Side-chain swaps in a minibinder against a YdhG-like protein

The target is a YdhG-like domain-containing protein from a Flavobacteriales bacterium.

Target sequence: MAKKGLSDIEIKEKVEAYLEKIENEKFRSICEAARKICLKAGTIEEVKWGIPSYSHRGLVVGVSSFKNHVGIWFYQGSLLYDPENILIQAQYKTKGLRSIHYKSMKDFDPKVLLAYVKEAMLLNEKGIKVDLKKDRTLDVPDYFLKRLKKNKKAYETFQNFSYSHKKEYVEWVVEAKREETRERRIEKSIEMMSEGKGRHDKYRNS

Starting binder sequence: SIDEIVEERAIRLAMQFEKIGGEKEDYERVVRILRRSAERWKAEGDSDEEIARRLERLADDIMKEYKEEYERRQ

Modelled complex:
Amino acid sequence: MAKKGLSDIEIKEKVEAYLEKIENEKFRSICEAARKICLKAGTIEEVKWGIPSYSHRGLVVGVSSFKNHVGIWFYQGSLLYDPENILIQAQYKTKGLRSIHYKSMKDFDPKVLLAYVKEAMLLNEKGIKVDLKKDRTLDVPDYFLKRLKKNKKAYETFQNFSYSHKKEYVEWVVEAKREETRERRIEKSIEMMSEGKGRHDKYRNS
Amino acid sequence: SIDEIVEERAIRLAMQFEKIGGEKEDYERVVRILRRSAERWKAEGDSDEEIARRLERLADDIMKEYKEEYERRQ
């Protein structure tokens, strides 16, 4: 949401000026294509921190050109399903920020980007936010998180769990000493969560 | 809240570090400095709005030094 009274015309002019200054023609074309997709999704165009930004009940995505790539920044990217496994957590880690890096138009798939943008908009509509509280941070290993994200129902269940329910699954997976056991525990965790079940549900009601 | 203010500035820092090719350890150091400063200012009685303004100035000063440092390395 924009905090200042810049007009739609002024915002459009600033975004167009940003795009015109991109010297790499391939990167400019990617940014222009990404802009079209963000607008098609129904976001509101803004300028935040000097870059084109797109909001829907909060910031959704930003579009930047860098020396060696175009970056599509999802402010709550850690919560996205990411079926194409293209979201990158850069070495400059934050809790929510993830990005897609494009180097050429052949890497750019407008249908994939549109789906990601719409999912991020839905998170804002539902009021789902990255948990920023320091004392309740749960460290979910990337190998488990990526597997969770491949099952939409399991990932939604996991996100809606309390800290303690999430921790029960994570600890069970991490405690496995052999990789074969860990893999089986990951598979069972995903199966149970796809059915909406906590790690200890059999003990809870029986 | 302080957590939201620091996270928002850390996001901007990540974009700034990406642009200059900055080192992960330097980024993490800056985030720690910003968080510690924000927490101190809150303890001193600053409002969230005052903290955000002071944090922005501090981050700008720090980033100016890093930008110059990385340019010298090139």
């Amino acid at each position: 949401m924009a905090k200042k009274g810049l007009s739609d015309i002024e915002i459009k002019e600033k975004v167009e000026a940003y795009l015109e200054k991109i010297e790499n023609e391939k990167f400019r074309s990617i940014c222009e294509a990404a802009r079209k997709i963000c607008l098609k999704a129904g976001t509101i165009e803004e300028v935040k921190w000097g870059i084109p930004s797109y909001s829907h009940r909060g910031l959704v995505v930003g579009v930047s050109s860098f020396k060696n790539h175009v970056g599509i920044w999802f402010y709550q990217g850690s919560l996205l399903y990411d079926p194409e496994n293209i979201l990158i957590q850069a070495q400059y880690k934050t809790k929510g920020l993830r990005s897609i890096h494009y180097k050429s138009m052949k890497d750019f798939d407008p249908k994939v980007l549109l789906a990601y943008v719409k999912e991020a908009m839905l998170l804002n509509e539902k009021g789902i936010k990255v948990d920023l509280k320091k004392d309740r941070t749960l460290d979910v290993p990337d190998y488990f998180l990526k597997r969770l994200k491949k099952n939409k129902k399991a990932y939604e269940t996991f996100q809606n769990f309390s800290y303690s329910h999430k921790k029960e699954y994570v600890e069970w997976v991490v405690e496995a000493k052999r990789e074969e056991t860990r893999e089986r525990r990951i598979e069972k965790s995903i199966e149970m969560m796809s059915e909406g079940k906590g790690r200890h549900d059999k003990y809870r009601n029986s | 809240s302080i957590d939201e203010i620091v996270e928002e500035r850390a996001i901007r820092l990540a974009m700034q570090f990406e642009k200059i090719g900055g080192e992960k350890e330097d980024y993490e150091r800056v985030v720690r400095i910003l968080r510690r400063s924000a927490e101190r200012w809150k303890a001193e009685g600053d409002s969230d709005e005052e903290i955000a303004r002071r944090l922005e100035r501090l981050a700008d000063d720090i980033m100016k030094e890093y930008k110059e440092e990385y340019e010298r390395r090139q």

All structures here, and all gains, losses and ties in binding, are computed rather than measured.

Round 1 tries E8->V/F17->Q/K24->S/Y27->D. The binder's E8 forms a salt bridge with target K48 and leans on W49, F17 and Y27 rest against target Y92, and K24 meets target Q91. As far as binding goes, the set is predicted to be detrimental, so the start remains the working design. The variant has no reliable placement, perhaps because it gives up both a charge pair and aromatic packing.

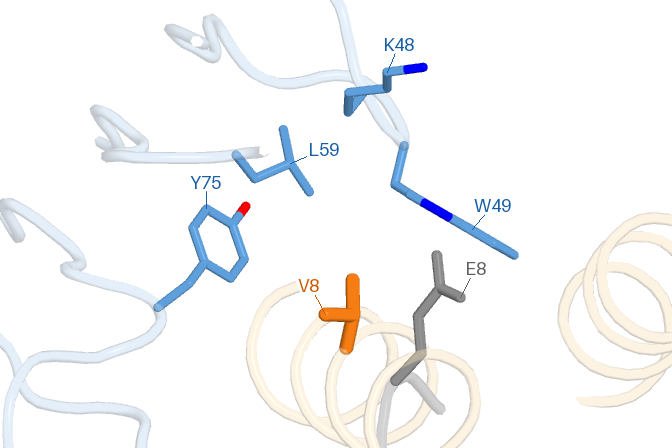
E8->V beside target K48, W49 and Y75, with the old side chain gray, the new one orange and target residues blue. The close-ups each come from a single predicted structure, whose polar contacts are dashed; the text follows the consensus of the predictions, so the two can differ.

Round 2 tries A10->T/K24->L. A10 only grazes target T94, while K24 lies against target Q91. The predicted change in binding is about nil, and neither swap is kept. T10 makes no lasting contact, and L24 reaches target Y92. That new packing may be offset by losses elsewhere: binder E7 with the target's K95 backbone, I11 with target T94, and E18 with target Y92.

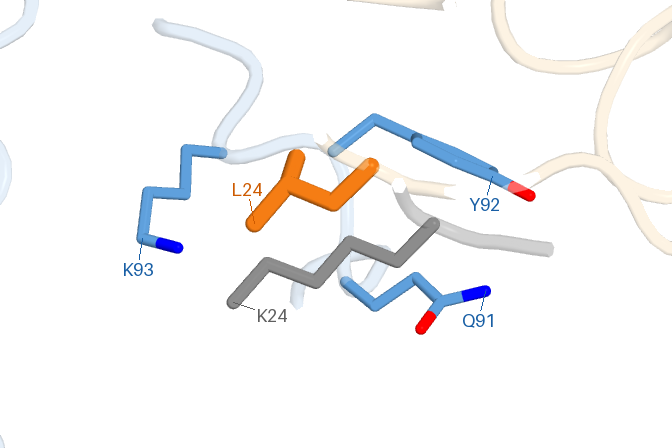
K24->L near target Q91, Y92 and K93.

Round 3 tries E7->A/M15->F/Y27->W. E7 hydrogen-bonds to the target's K95 backbone and touches L132, M15 nestles among target W49, I51, W73 and Y75, and Y27 meets target Y92. The combination is computed to be unfavorable for binding and is dropped. Its position on the target is uncertain. Alanine cannot make glutamate's hydrogen bond, and a rigid ring may fit poorly where flexible methionine sat.

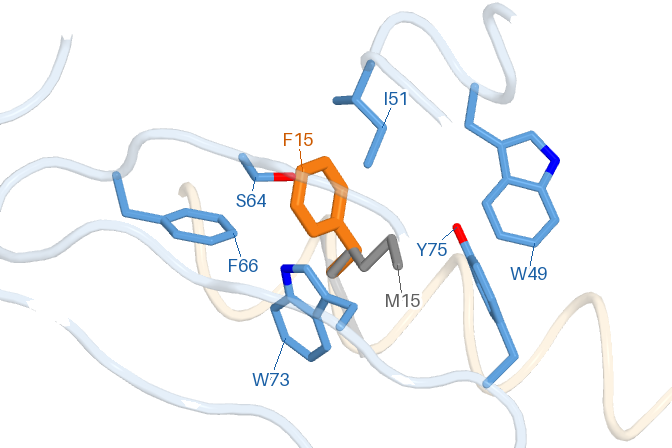
M15->F, overlaid on the earlier pose, among target W49, I51, W73 and Y75.

Round 4 tries G22->A/D26->S. G22, in a binder loop, hydrogen-bonds through its backbone to target Y92, while D26 has no regular target partner. With these swaps, the target is expected to find the binder a tighter partner, and both enter the working design. A22 keeps the bond, and S26 stays off the interface. Alanine may steady the loop, though its effect cannot be separated from the serine's.

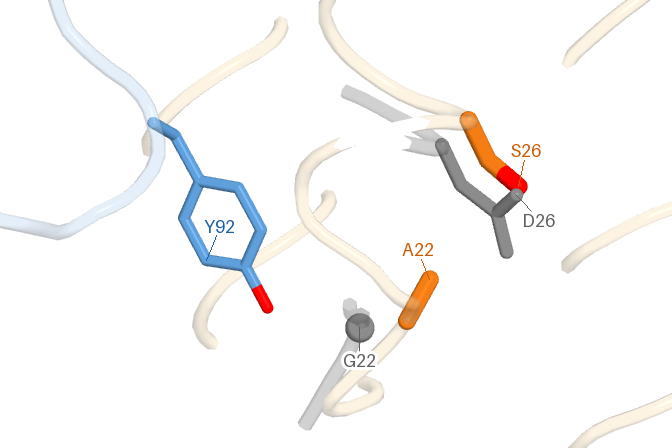
G22->A/D26->S with target Y92.

Round 5 tries D3->S/F17->Y/E18->S. D3 touches target L132, and F17 holds target Y92 through packing and a backbone hydrogen bond. E18 lies against target F66, W73 and Y92 and hydrogen-bonds to H69. For predicted binding, this is strongly detrimental, and it is discarded. No dependable complex emerges. Serine may be too short to replace E18, although the other swaps could also be responsible.

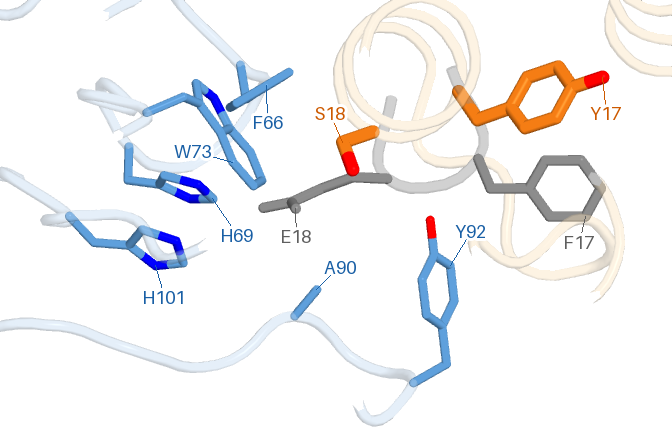
E18->S/F17->Y near target F66, H69, W73 and Y92.

Round 6 tries D3->M/I11->L. D3 rests on target L132, and I11 sits among target W49, Y75, T94 and L97. The computed change in binding is a large decrease, so the working design stands. The variant cannot be placed with confidence. Leucine is as hydrophobic as isoleucine but branches farther from the backbone, so shape may matter here, if M3 is not the cause.

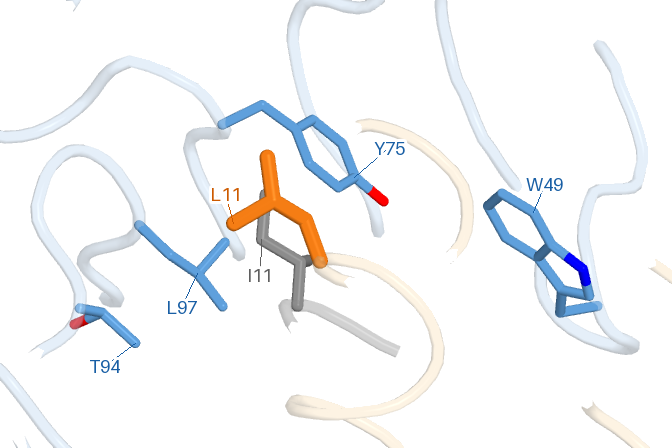
I11->L among target W49, Y75, T94 and L97.

Round 7 tries E23->S/Y27->F/R32->A. E23 brushes target Y92, Y27 lies against it and hydrogen-bonds to the target's K93 backbone, and R32 makes no consistent target contact. The trio is predicted to be favorable for binding and is carried forward. S23 still brushes Y92, A32 stays clear, and F27 packs against both Y92 and K93. The ring thus seems more useful than the lost hydroxyl, though the gain belongs to the whole set.

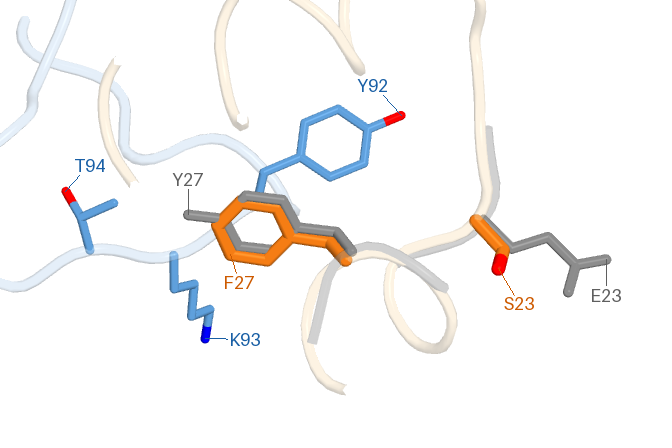
Y27->F/E23->S beside target Y92, K93 and T94.

Round 8 tries D3->N/R12->W/M15->A/A22->L. D3 touches target L132, R12 lies along target W49, M15 contacts target W49, W73 and Y75, and A22's backbone bonds to target Y92. The target is expected to find this variant a much looser partner, and it is set aside. No clear binding position is found. Among several possible causes, alanine at 15 would leave a gap between the target's aromatic rings.

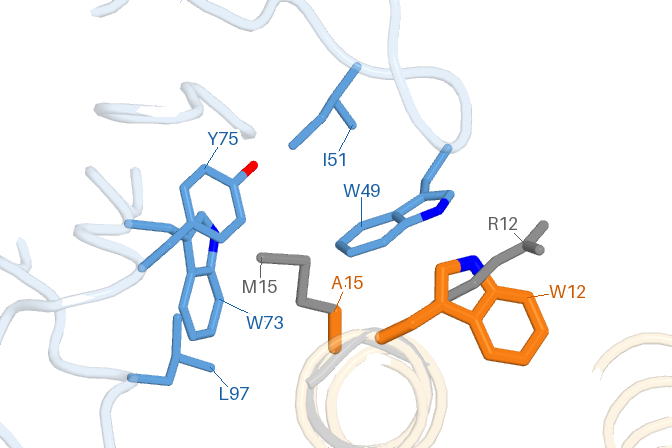
M15->A/R12->W, overlaid on the earlier pose, near target W49, W73 and Y75.

Round 9 tries E18->M alone. The glutamate lies against target F66, W73 and Y92 and hydrogen-bonds to H69. As far as predicted binding goes, the swap is neutral, and E18 stays. Methionine keeps the aromatic contacts without the hydrogen bond, which suggests that a long side chain able to pack matters more here than charge.

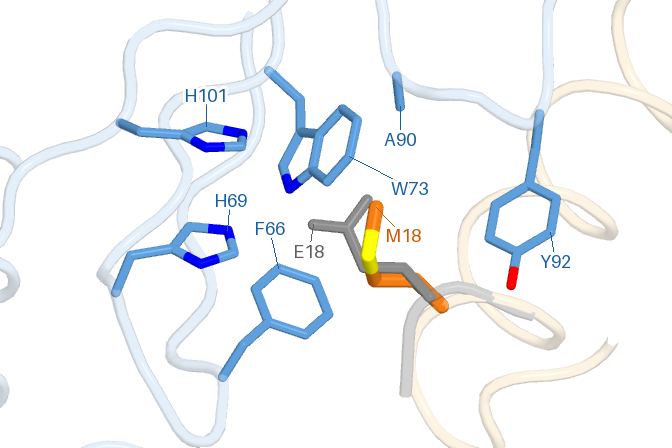
E18->M among target F66, H69, W73 and Y92.

Round 10 tries E4->P/E7->D/I11->L. E4 forms a salt bridge with target K129 and touches L132. E7 hydrogen-bonds to the backbone of target K95 and G96 and packs against K95 and L132, while I11 occupies its pocket by target W49 and Y75. The predicted change in binding is a steep drop, and nothing is kept. The arrangement of the complex is uncertain. Proline can disturb a helix, aspartate has less reach than glutamate, and leucine again alters the shape at 11.

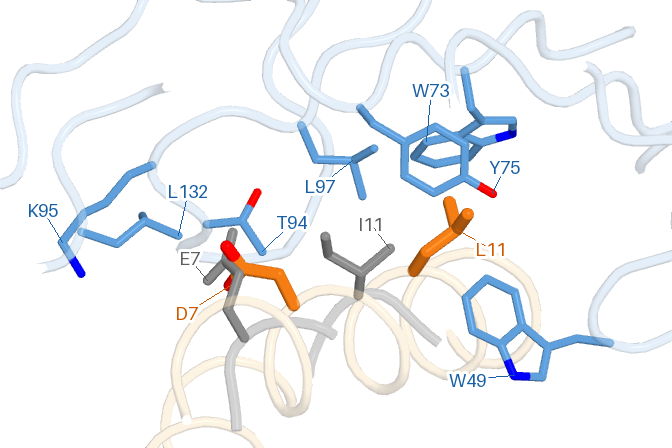
I11->L/E7->D near target W49, Y75, K95 and L97.

Round 11 tries D3->M/I11->Q/R12->I/K19->I. The old residues touch, respectively, target L132, the pocket by W49 and Y75, W49 itself, and F66. The set is computed to be unfavorable for binding and is dropped. The binder shifts: M3 meets target K133, I12 keeps target W49, and I19 touches target S64 and F66. Q11 hydrogen-bonds to the backbone of target K95, G96 and L97, while binder E7 loses its bonds there and E4 moves from target L132 to K133. The new polar contacts apparently fail to repay the lost packing and bonds.

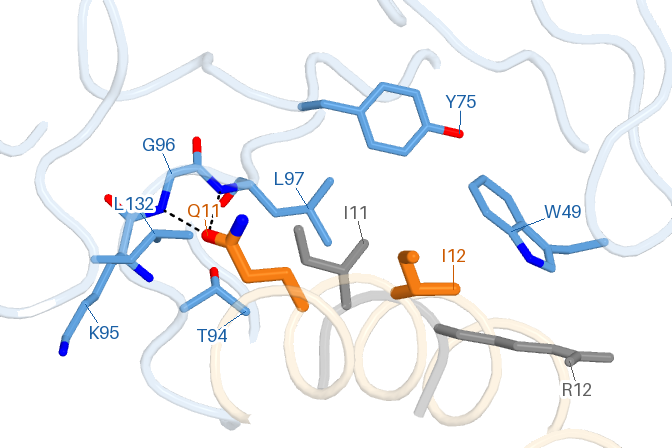
I11->Q/R12->I near target W49, K95, G96 and L97.

Round 12 tries D3->P/E7->Y/F17->Y/A22->R. D3 and E7 touch target L132, E7 also bonds to the target's K95 and G96 backbone, and the backbones of F17 and A22 bond to target Y92. The target is expected to find this a far looser partner, so the working design is unchanged. No trustworthy placement results. Losing E7's carboxylate is one plausible cause, and disturbing the fit around Y92 is another.

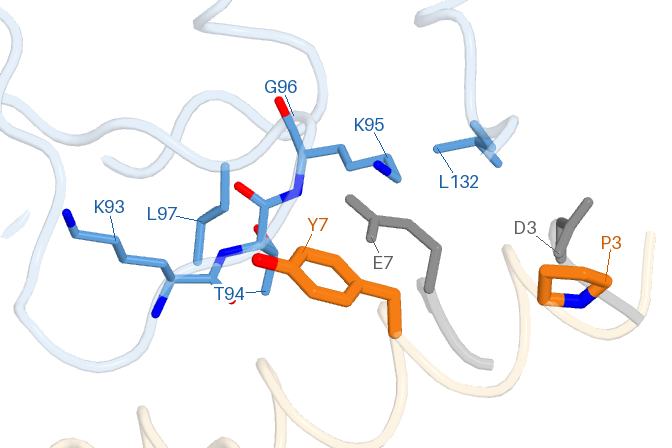
E7->Y/D3->P, overlaid on the earlier pose, near target K95, G96 and L132.

Round 13 tries A59->L alone, in the binder's third helix, where the alanine has no regular contact with the target. For binding, the swap is predicted to be beneficial, and it joins the working design. The leucine makes no lasting target contact either, so the interface does not explain the result. It may firm up the binder's own fold.

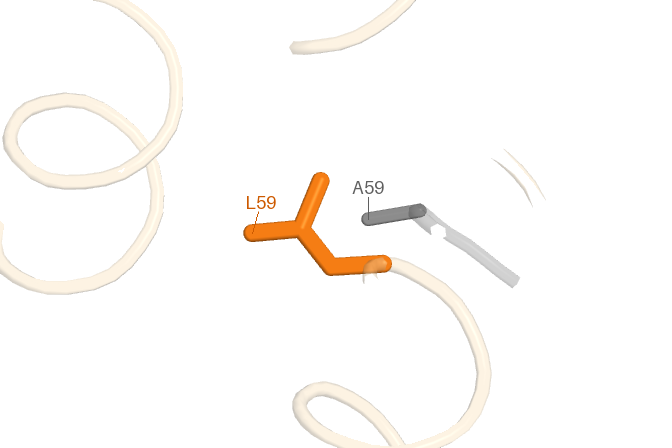
A59->L, with no target residue close enough to be drawn.

Round 14 tries I2->V/K24->P/S37->T/E65->P. K24, in the second helix, skims target Q91 and Y92, and the others have no persistent target contacts. The computed change in binding is an increase, and all four swaps are adopted. P24 settles against Q91, while the rest remain off the interface. Proline may stiffen this end of the helix, but no swap can be credited alone.

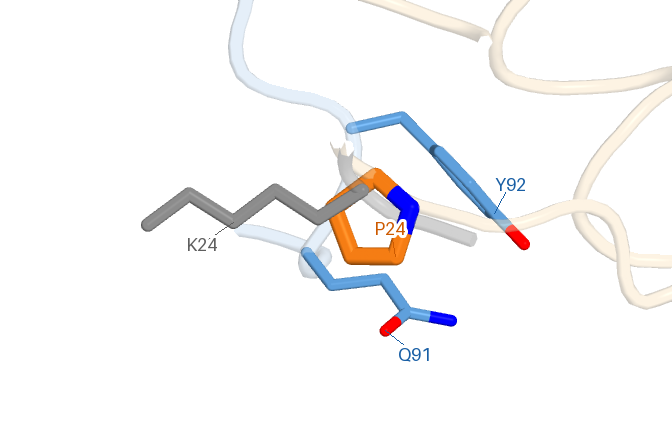
K24->P beside target Q91 and Y92.

Round 15 tries E7->W/R12->W/K19->V/P24->W. E7 bonds to the backbone of target K95 and G96, while R12, K19 and P24 rest on target W49, F66 and Q91, respectively. The set is predicted to be highly unfavorable for binding and is discarded. The model cannot settle on a complex. The bulky tryptophans may crowd the interface, and E7's carboxylate is again missing.

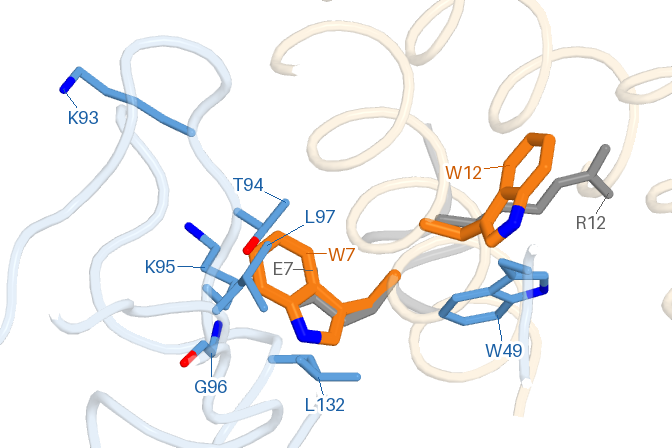
E7->W/R12->W, overlaid on the earlier pose, near target W49, K95 and G96.

Round 16 tries I11->V/R12->L/M15->Q. All three old residues touch target W49. I11 also meets target Y75, T94 and L97, and M15 meets target I51, W73, Y75 and L97. The target is expected to find the variant a looser partner, and it is not kept. V11 retains only Y75 and L97, and L12 touches target K48 and W49. Q15 keeps I51 and W73 and hydrogen-bonds to target S64. Binder E7 trades target K95 for T94, and E8 trades target W49 for L59. Thinner hydrophobic packing probably outweighs the new contacts.

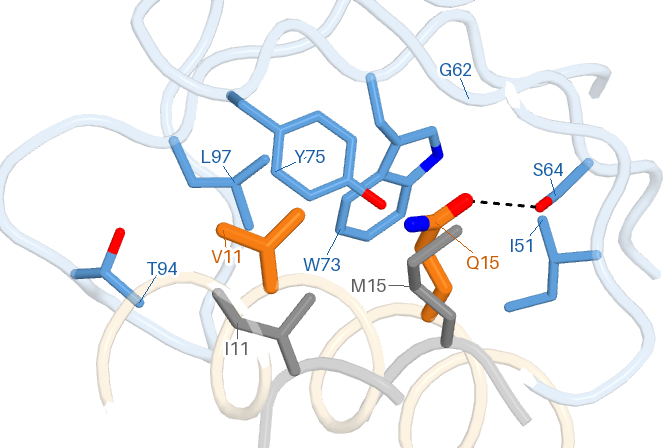
M15->Q/I11->V near target I51, S64, W73, Y75 and L97.

Round 17 tries A14->W alone, replacing a small side chain tucked against target Y92. As far as binding goes, this is predicted to be severely detrimental, and A14 stays. The variant has no convincing position on the target, most likely because there is no room for so large a ring.

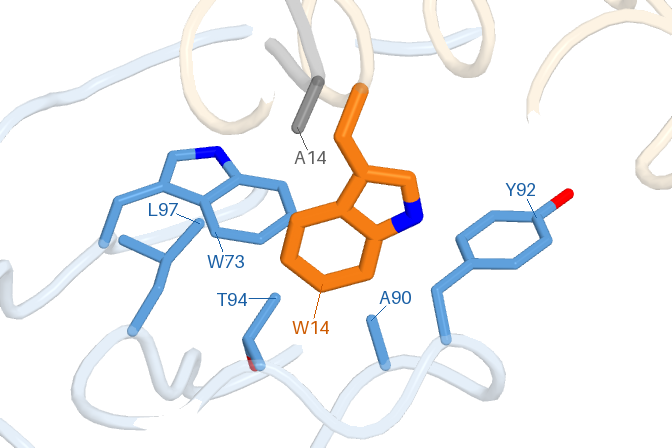
A14->W near target W73, Y92, T94 and L97.

Round 18 tries I11->V/P24->E/R35->H/E56->K. I11 sits among target W49, Y75, T94 and L97, P24 rests on target Q91, E56 grazes target W49, and R35 has no regular target partner. The predicted change in binding is a large decrease, and the set is dropped. V11 loses T94, E24 keeps Q91, H35 and K56 make no lasting contact, and binder E18 loses target W73. Valine may underfill the pocket, but these modest changes do not fully explain so large a fall.

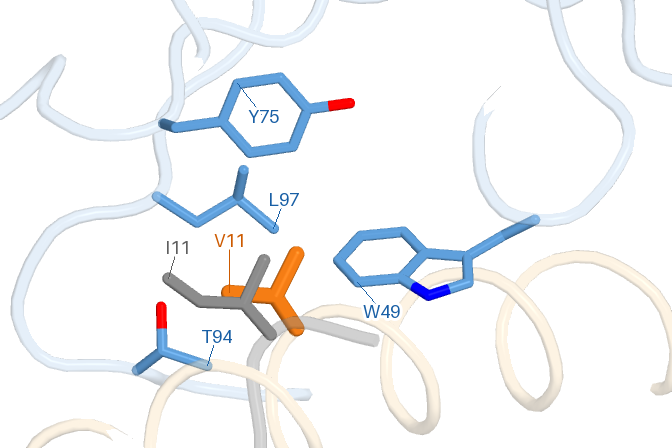
I11->V among target W49, Y75, T94 and L97.

The best design overall is the working design from round 14, carrying I2->V/G22->A/E23->S/K24->P/D26->S/Y27->F/R32->A/S37->T/A59->L/E65->P. It is predicted to bind far better than the start, with a confidently modelled interface.

Final binder sequence: SVDEIVEERAIRLAMQFEKIGASPESFERVVAILRRTAERWKAEGDSDEEIARRLERLLDDIMKPYKEEYERRQ

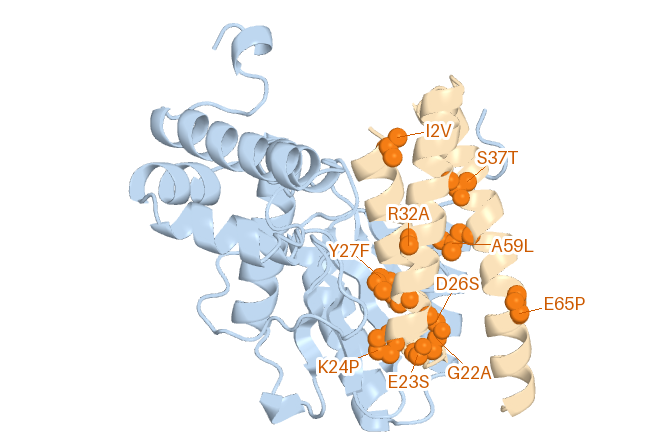
The whole final complex, with the target pale blue, the binder pale orange and side chains that differ from the start as orange spheres.

For this target, the predictions favor a first helix that presents isoleucine at 11 and methionine at 15 to the hydrophobic patch around target W49, W73, Y75 and L97. They also favor glutamate at binder position 7, reaching the backbone of target K95 and G96. Every variant altering one of these positions fares worse, though always with other swaps present. Binder E8 and R12 flank target W49, D3 and E4 cover target L132, and K19 meets target F66. At binder position 18, either glutamate or methionine suits target F66 and W73.

Target Y92 is best served by a small residue at binder position 14, phenylalanines at 17 and 27, and backbone hydrogen bonds from 17 and 22, with P24 resting nearby on target Q91. The predictions argue against bulk at 14 and, less directly, against shortening or enlarging E7, or making 11 and 15 smaller, polar or differently shaped. The predicted gains come with those positions intact, from swaps around the binder's loop and away from the interface.